Redesigning a minibinder for P17

The target is P17: MSELPSYVEVLVEGYGEEFDPSIEITEMERGFAKQRVKNTFVTMKLNLKLLIRGKANVDAFDEWYFNDIKRIGFFTMRHPRKGQVITCRFFEAKLGPIVMVQPGFASVTRDCTVEYIRQ

The starting minibinder: ETLIFNIINGSFDPKERRGTLMLLAEDNTLYAAELSPFPDSPDRYRARVLDEDNRERLGIARLVGDRLIVDLN

Predicted starting complex, target first:
């Protein structure tokens, strides 16, 4: 199981938690799915702003995202509030744009949402 | 090889016929899948399926009820 790289910091800014109601995928027409309720799984979502320091780490994070987890794969991370290790993936395989924090791309942030199955 | 998965979550765009799915195999093993259109077939999708170690297999999928049936290469 891949791990969120240790050089990635989860910032307090923009942190949010939410859950997704149960969704039936076979009729996906209403935003994220045409819904037929009665799924026993609850998907939790974490809205994160990731801080990555250093040009080498920014490049290494891209390599990890594309080559290790291949955009859609699973990885472990520490839940920012609960401290527990969770198995999650990027919601819709989306990773937010690189935003420069300091000149020369020495530090960047990226917004994302990760999802995991509620225990 | 043909595998049958329960779809437990996902995002799917019916207009673009693309999506990312979270799948559960019969033995409760977790899988990730990415679907894209299969040419000239409204019933079929190209499927990229990852296991828990993100090992990739490619195949052709059909949606049947709340299940995904995938013929892997």
């Amino acid at each position: 199981m891949s791990e969120l790289p240790s050089y990635v910091e989860v910032l307090v800014e923009g942190y949010g938690e939410e859950f997704d109601p149960s969704i039936e995928i076979t009729e996906m027409e209403r935003g994220f799915a045409k819904q037929r309720v009665k799924n026993t799984f609850v998907t939790m979502k974490l809205n994160l702003k990731l801080l990555i320091r250093g040009k080498a780490n920014v490049d290494a994070f891209d390599e990890w995202y594309f080559n290790d987890i291949k955009r859609i794969g699973f990885f472990t991370m520490r839940h920012p509030r609960k401290g527990q290790v969770i198995t999650c993936r990027f919601f819709e395989a989306k990773l937010g744009p690189i935003v420069m924090v300091q000149p020369g791309f020495a530090s960047v942030t990226r917004d994302c949402t990760v999802e995991y199955i509620r225990q | 090889e043909t595998l049958i998965f329960n779809i437990i979550n996902g995002s799917f765009d019916p207009k673009e016929r693309r999506g990312t799915l979270m799948l559960l195999a019969e033995d409760n093993t977790l899988y990730a899948a990415e679907l894209s259109p299969f040419p000239d077939s409204p019933d079929r999708y190209r499927a990229r399926v990852l296991d828990e170690d993100n090992r990739e297999r490619l195949g052709i999928a059909r949606l049947v009820g709340d299940r995904l049936i995938v013929d892997l290469n």

Every structure and binding effect described here is computed, not measured.

What happens when the binder changes N to Y at position 9, F to P at 12 and L to F at 50? N9 hydrogen bonds to target T43 and E115, F12 grazes target F32, and L50 rests against target K70 and I72. The predicted loss is large, with no reliable pose. Bulky rings may crowd the interface, and proline may disrupt its strand.

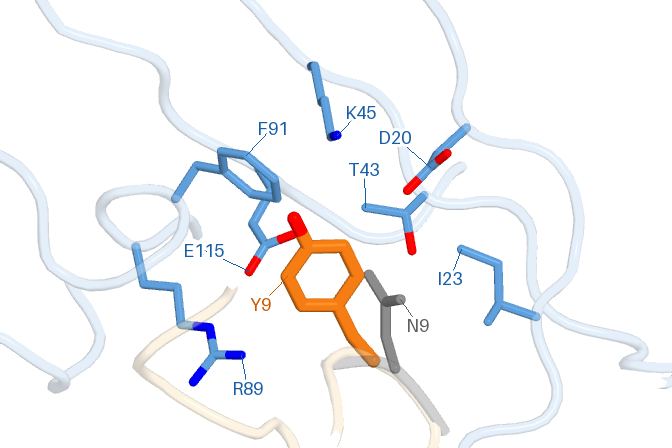
N to Y at position 9 near target T43 and E115, overlaid on the earlier pose, with the old side chain gray, the new one orange and target residues blue. Throughout, dashed lines are the polar contacts of just the one model drawn; the text goes by what most predictions agree on, which may be fewer bonds.

How about A to I at position 32, R to K at 48, L to Q at 50 and E to L at 52? The first three all touch target I72, while E52 brushes target M1. Predicted affinity falls sharply, and the model cannot place the binder. Disturbing so much of the packing around I72 is a plausible cause.

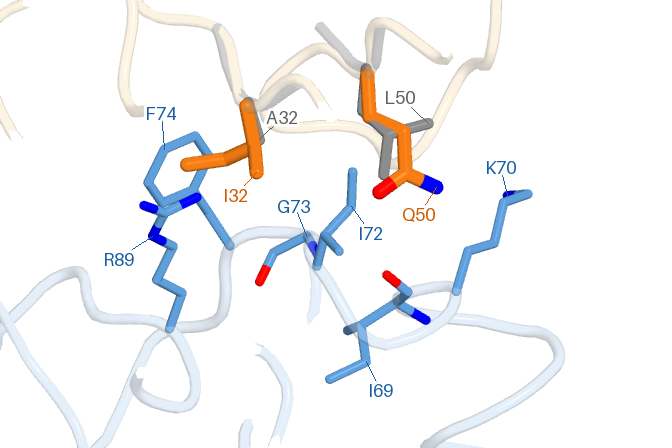
L to Q at 50 and A to I at 32, overlaid near target I72 and F74.

What do L to M at position 23 and E to Q at 52 do? L23 has no stable contact, and E52 only skims target M1. By the model, this mutant is more likely to bind, and it becomes the best design so far. Q52 now lies against M1, perhaps more comfortably without a charge, though M23 may also contribute.

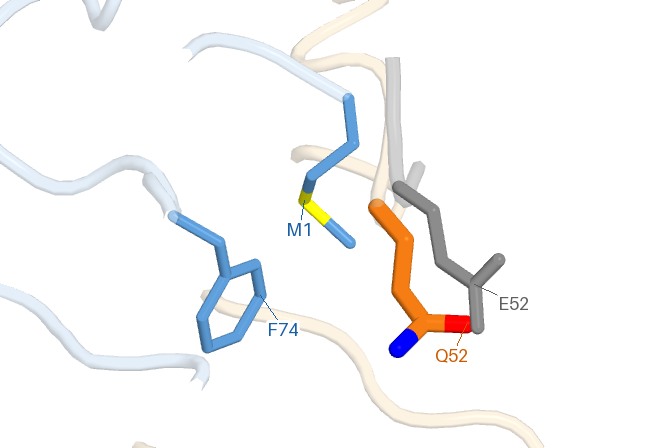
E to Q at 52, with target M1 and F74.

What follows from I to V at position 4, I to R at 8 and R to N at 67? Only I8 has steady partners, target F41 and I117. The result is a predicted gain, and all three mutations stay. The binder shifts: its T20 backbone bonds to target R89 and its L30 meets target T87, while N9 loses its hydrogen bonds. None of the new side chains makes steady contact, so the benefit may lie in the repositioning.

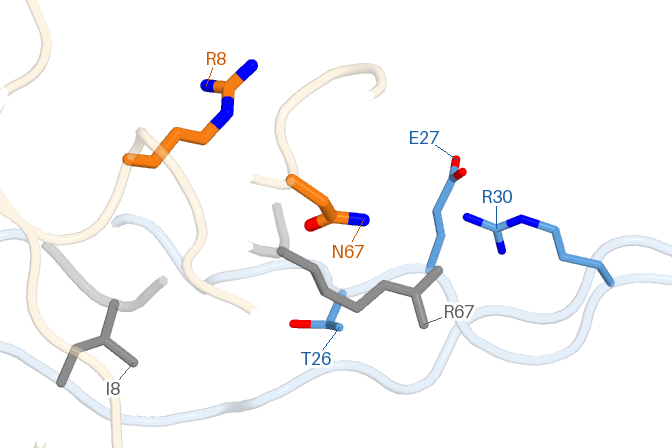
I to R at 8 and R to N at 67, with target T26, E27 and R30 and the old binder overlaid.

What about N to Q at position 6, N to R at 9, A to K at 32 and R to H at 48? N6 grazes target E24 and I25, N9 touches target F41, A32 sits on target I72 and F74, and R48 bonds to the target's K70 backbone. This mutant is far less likely to bind, by the model, and has no dependable pose. Lysine may fit poorly on that hydrophobic patch, and histidine may not reach K70.

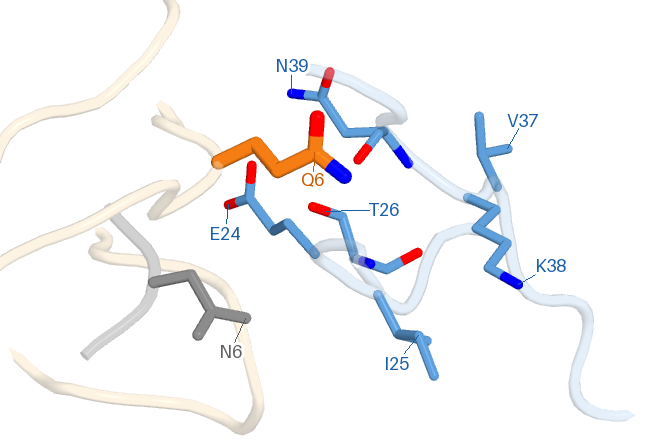
N to Q at 6, overlaid near target E24 and I25.

Where do T to R at position 29, L to V at 50 and R to D at 55 lead? Of these, only L50 holds on to the target, at K70 and I72. Predicted affinity drops steeply. V50 keeps only I72, and the binder shifts, losing the bond from its T20 to target R89. Which mutation is responsible is unclear.

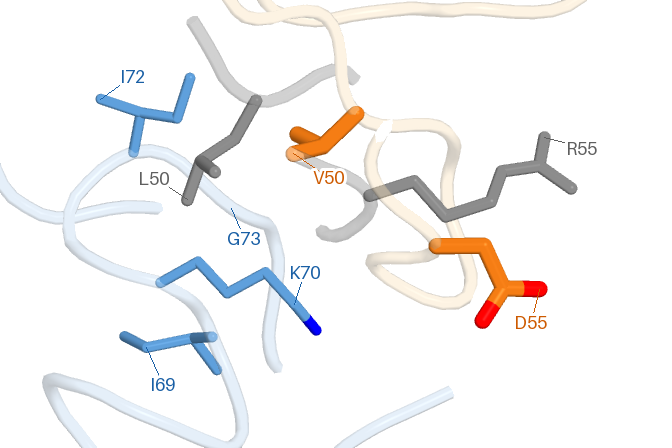
L to V at 50 and R to D at 55, with target K70 and I72.

What if L to V at position 50 comes instead with D to K at 13, I to T at 60 and D to E at 71? Again only L50, on target K70 and I72, has steady contacts. Predicted affinity rises, making this the best design so far. V50 keeps I72, binder E56 takes up target K70, and binder S11 reaches target F91. That packing may outweigh placing K13 near the like charge of target K94, but no single mutation can be credited.

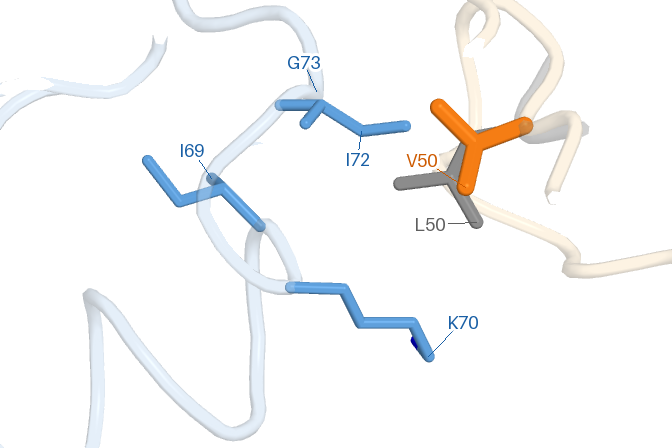
L to V at 50, with target K70 and I72.

How does the binder take A to E at position 32, A to K at 33 and V to W at 50? A32 and V50 press on target I72, which A33 just brushes. The model finds no convincing pose, a large predicted loss. Charged groups and a big ring probably suit this close hydrophobic fit badly.

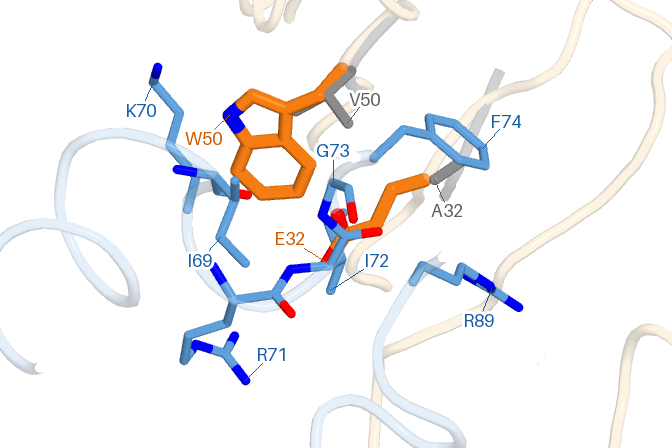
A to E at 32 and V to W at 50, overlaid near target I72 and F74.

Next, what of V to T at position 4, N to T at 6, M to A at 23 and N to R at 67? The old residues make only glancing contact, with target I25, E29, Q35 and V37. Binding becomes much less likely, by the model. The binder moves, its N9 leaving target F41 and its M22 leaving target F74. Smaller or more polar strand residues may support its fold less well.

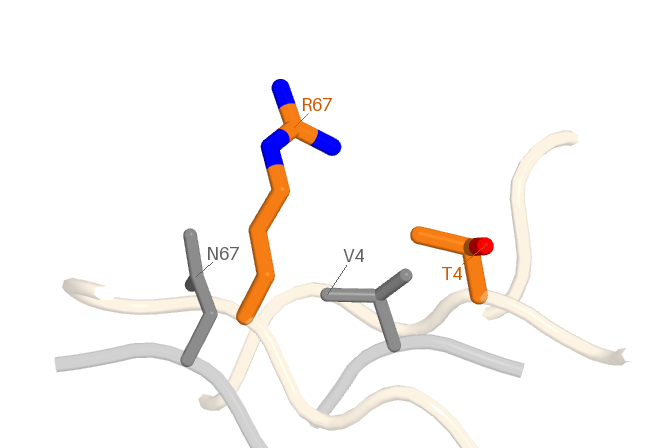
V to T at 4 and N to R at 67, with the old binder overlaid.

What comes of F to K at position 5, G to S at 10 and N to D at 67? F5 has no stable partner, G10 skims target R89 and E115, and N67 skims target E29. The predicted loss is large. The pose changes, and binder S11 loses its hydrogen bond to target E92. Possibly F5 supports the fold, or the loop needs glycine's flexibility.

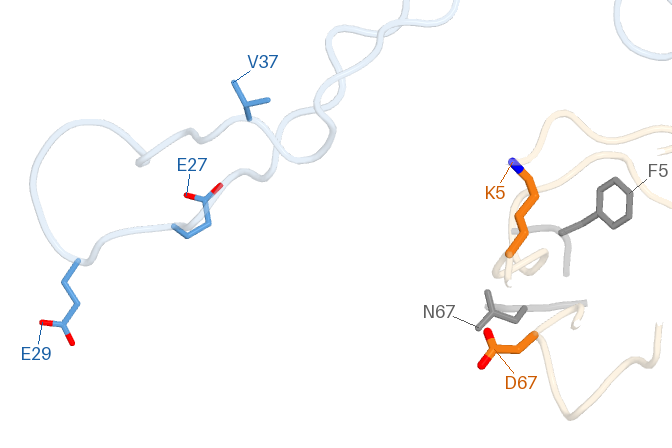
F to K at 5 and N to D at 67, with target E27, E29 and V37.

Do T to R at position 29 and F to I at 38 matter? Neither old residue steadily touches the target. Predicted affinity is about unchanged, and the mutations are not kept. The new side chains also stay clear, although binder L21 loses its backbone bond to target R89.

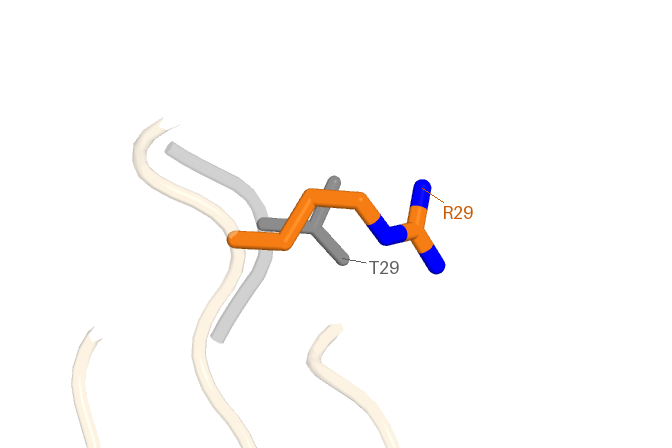
T to R at 29.

What about L to M at position 30, E to D at 34 and D to M at 51? L30 lies on target F74, E34 forms a salt bridge with target R71, and D51 grazes F74. Predicted affinity falls a long way. M30 and D34 preserve their contacts, but binder S11, D53 and N54 lose target F91, M1 and G73, respectively. Subtle changes in fit may be spreading along the interface.

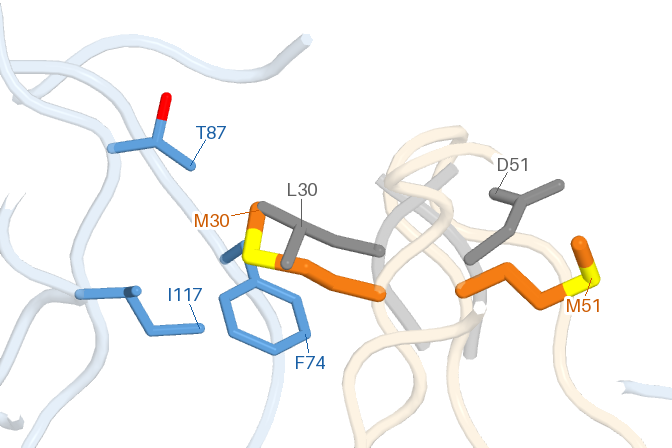
L to M at 30 and D to M at 51, with target F74 and T87.

How does T to R at position 29 fare with R to D at 55? Neither site has a steady target contact. The model sees essentially no change, and the pair is not adopted. The contacts hold, so the earlier loss with these mutations apparently depended on the surrounding sequence.

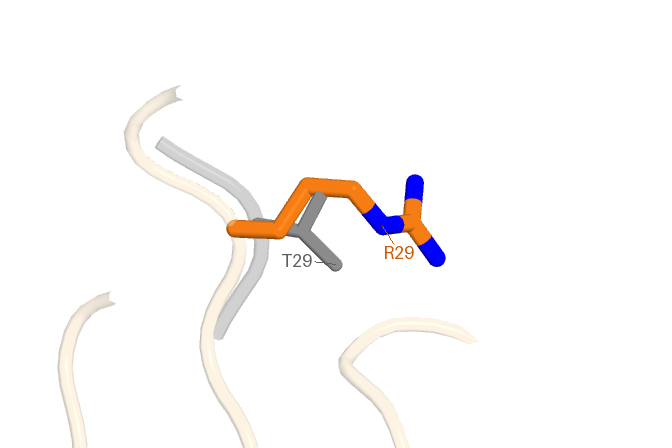
T to R at 29.

What happens with N to W at position 9, G to Y at 10, L to V at 30 and A to E at 32? N9 touches target F41, G10 grazes target R89 and E115, and L30 and A32 cover target F74. A large predicted loss follows, with no trustworthy pose. The rings may overfill the loop, and glutamate again puts charge against a hydrophobic surface.

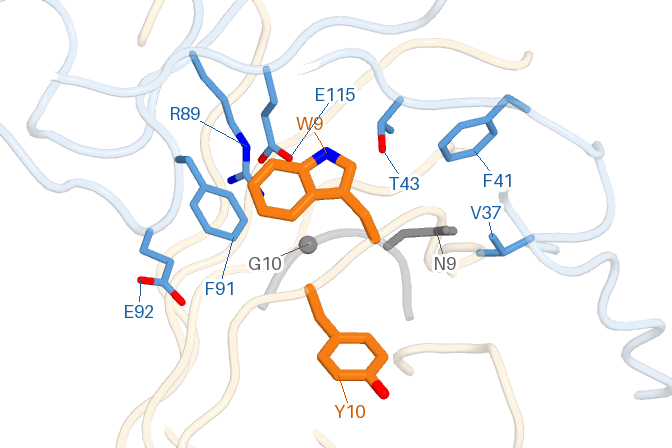
N to W at 9 and G to Y at 10, overlaid near target F41, R89 and E115.

What is the effect of F to I at position 38 with L to F at 63? Neither residue has a steady target partner. The mutant is much less likely to bind, by the model. The binder shifts, its R8 engaging target F41 while its T20 loses target R89. Since I38 was tolerated before, suspicion falls on F63.

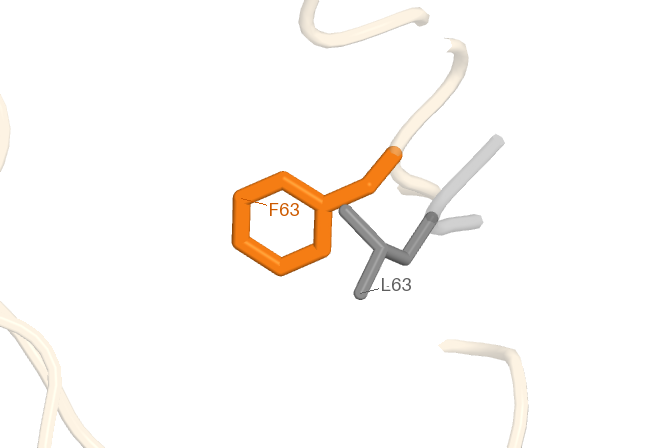
L to F at 63, with the old binder overlaid.

And if L to F at position 63 is paired with N to G at 28? N28 also lacks stable target contact. Predicted affinity again falls sharply. The pose moves, with binder N9 replacing binder M22 on target T43. F63 is common to both losses and might distort the binder's own packing.

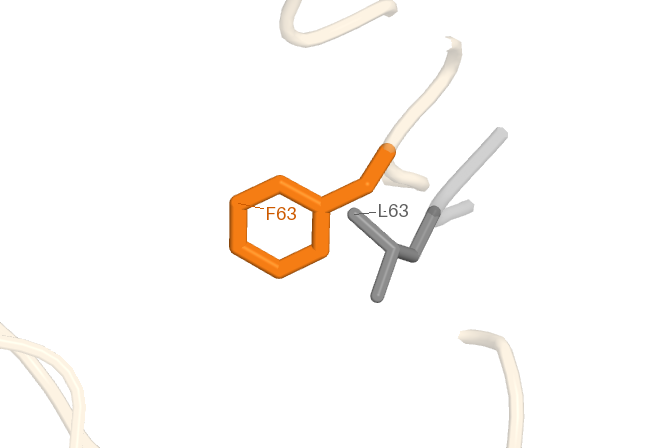
L to F at 63, with the old binder overlaid.

What does N to G at position 28 do alongside T to R at 29? Neither old side chain steadily engages the target. The prediction stays roughly level, and neither mutation is kept. Some contacts with target R89, F91 and E92 lapse, but G28 appears tolerable, which further implicates F63.

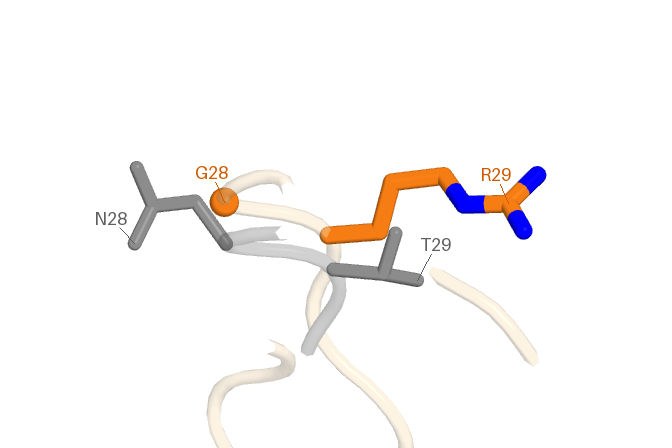
N to G at 28 and T to R at 29.

How about S to V at position 11, E to Y at 34, Q to V at 52 and N to M at 54? S11 bonds to target E92, E34 pairs with target R71, Q52 touches target M1, and N54 bonds to target K70 and F74. The predicted loss is severe, leaving no credible pose. Removing several polar anchors together is the likely reason.

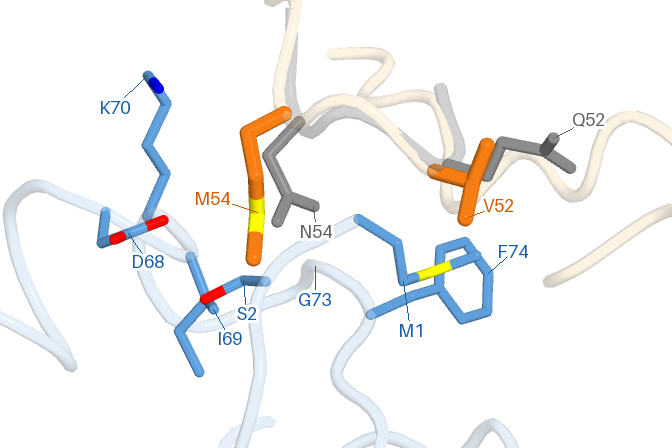
N to M at 54 and Q to V at 52, overlaid near target M1, K70 and F74.

What do L to Y at position 24 and E to Y at 26 bring? L24 grazes target R36, and E26 forms a salt bridge with it. Predicted affinity falls. Y24 meets target I117 and bonds to target Q119, but Y26 only brushes R36. The new contacts apparently do not repay the lost charge pair.

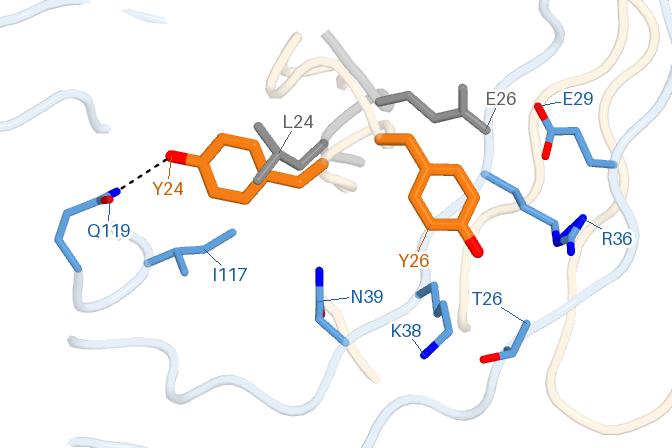
L to Y at 24 and E to Y at 26, with target R36, I117 and Q119.

The best design overall combines the three accepted mutants, carrying V4, R8, K13, M23, V50, Q52, T60, N67 and E71. It has a confidently modelled interface and a large predicted gain over the start.

Its sequence: ETLVFNIRNGSFKPKERRGTLMMLAEDNTLYAAELSPFPDSPDRYRARVVDQDNRERLGTARLVGDNLIVELN

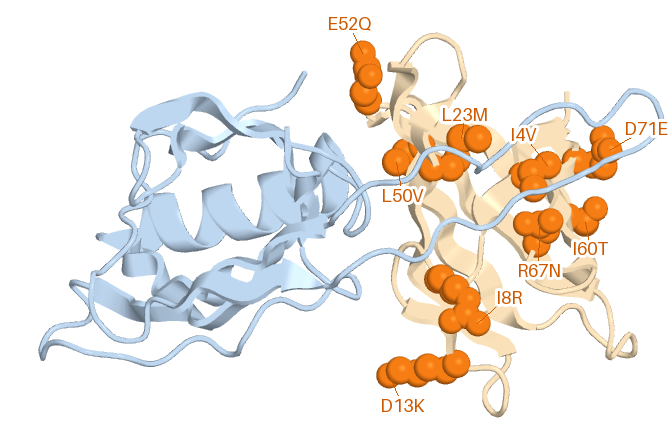
The final complex, with the target pale blue, the binder pale orange and mutated side chains as orange spheres.

For P17, the predictions favor modest hydrophobic side chains over target I72 and F74: binder M22, L30, A32 and valine or leucine at 50. Around them, they favor acidic E26 and E34 facing target R36 and R71, small polar S11 at target E92, and neutral Q52 at target M1. Binder R48 and N54 supply hydrogen bonds at target K70, and the backbone at binder positions 20 and 21 holds target R89.

The predictions argue against larger or charged residues at binder position 32, aromatic rings at 9 and 50, and phenylalanine at 63, even though it makes no steady target contact. Because the mutations came in groups, these preferences are inferences about each position.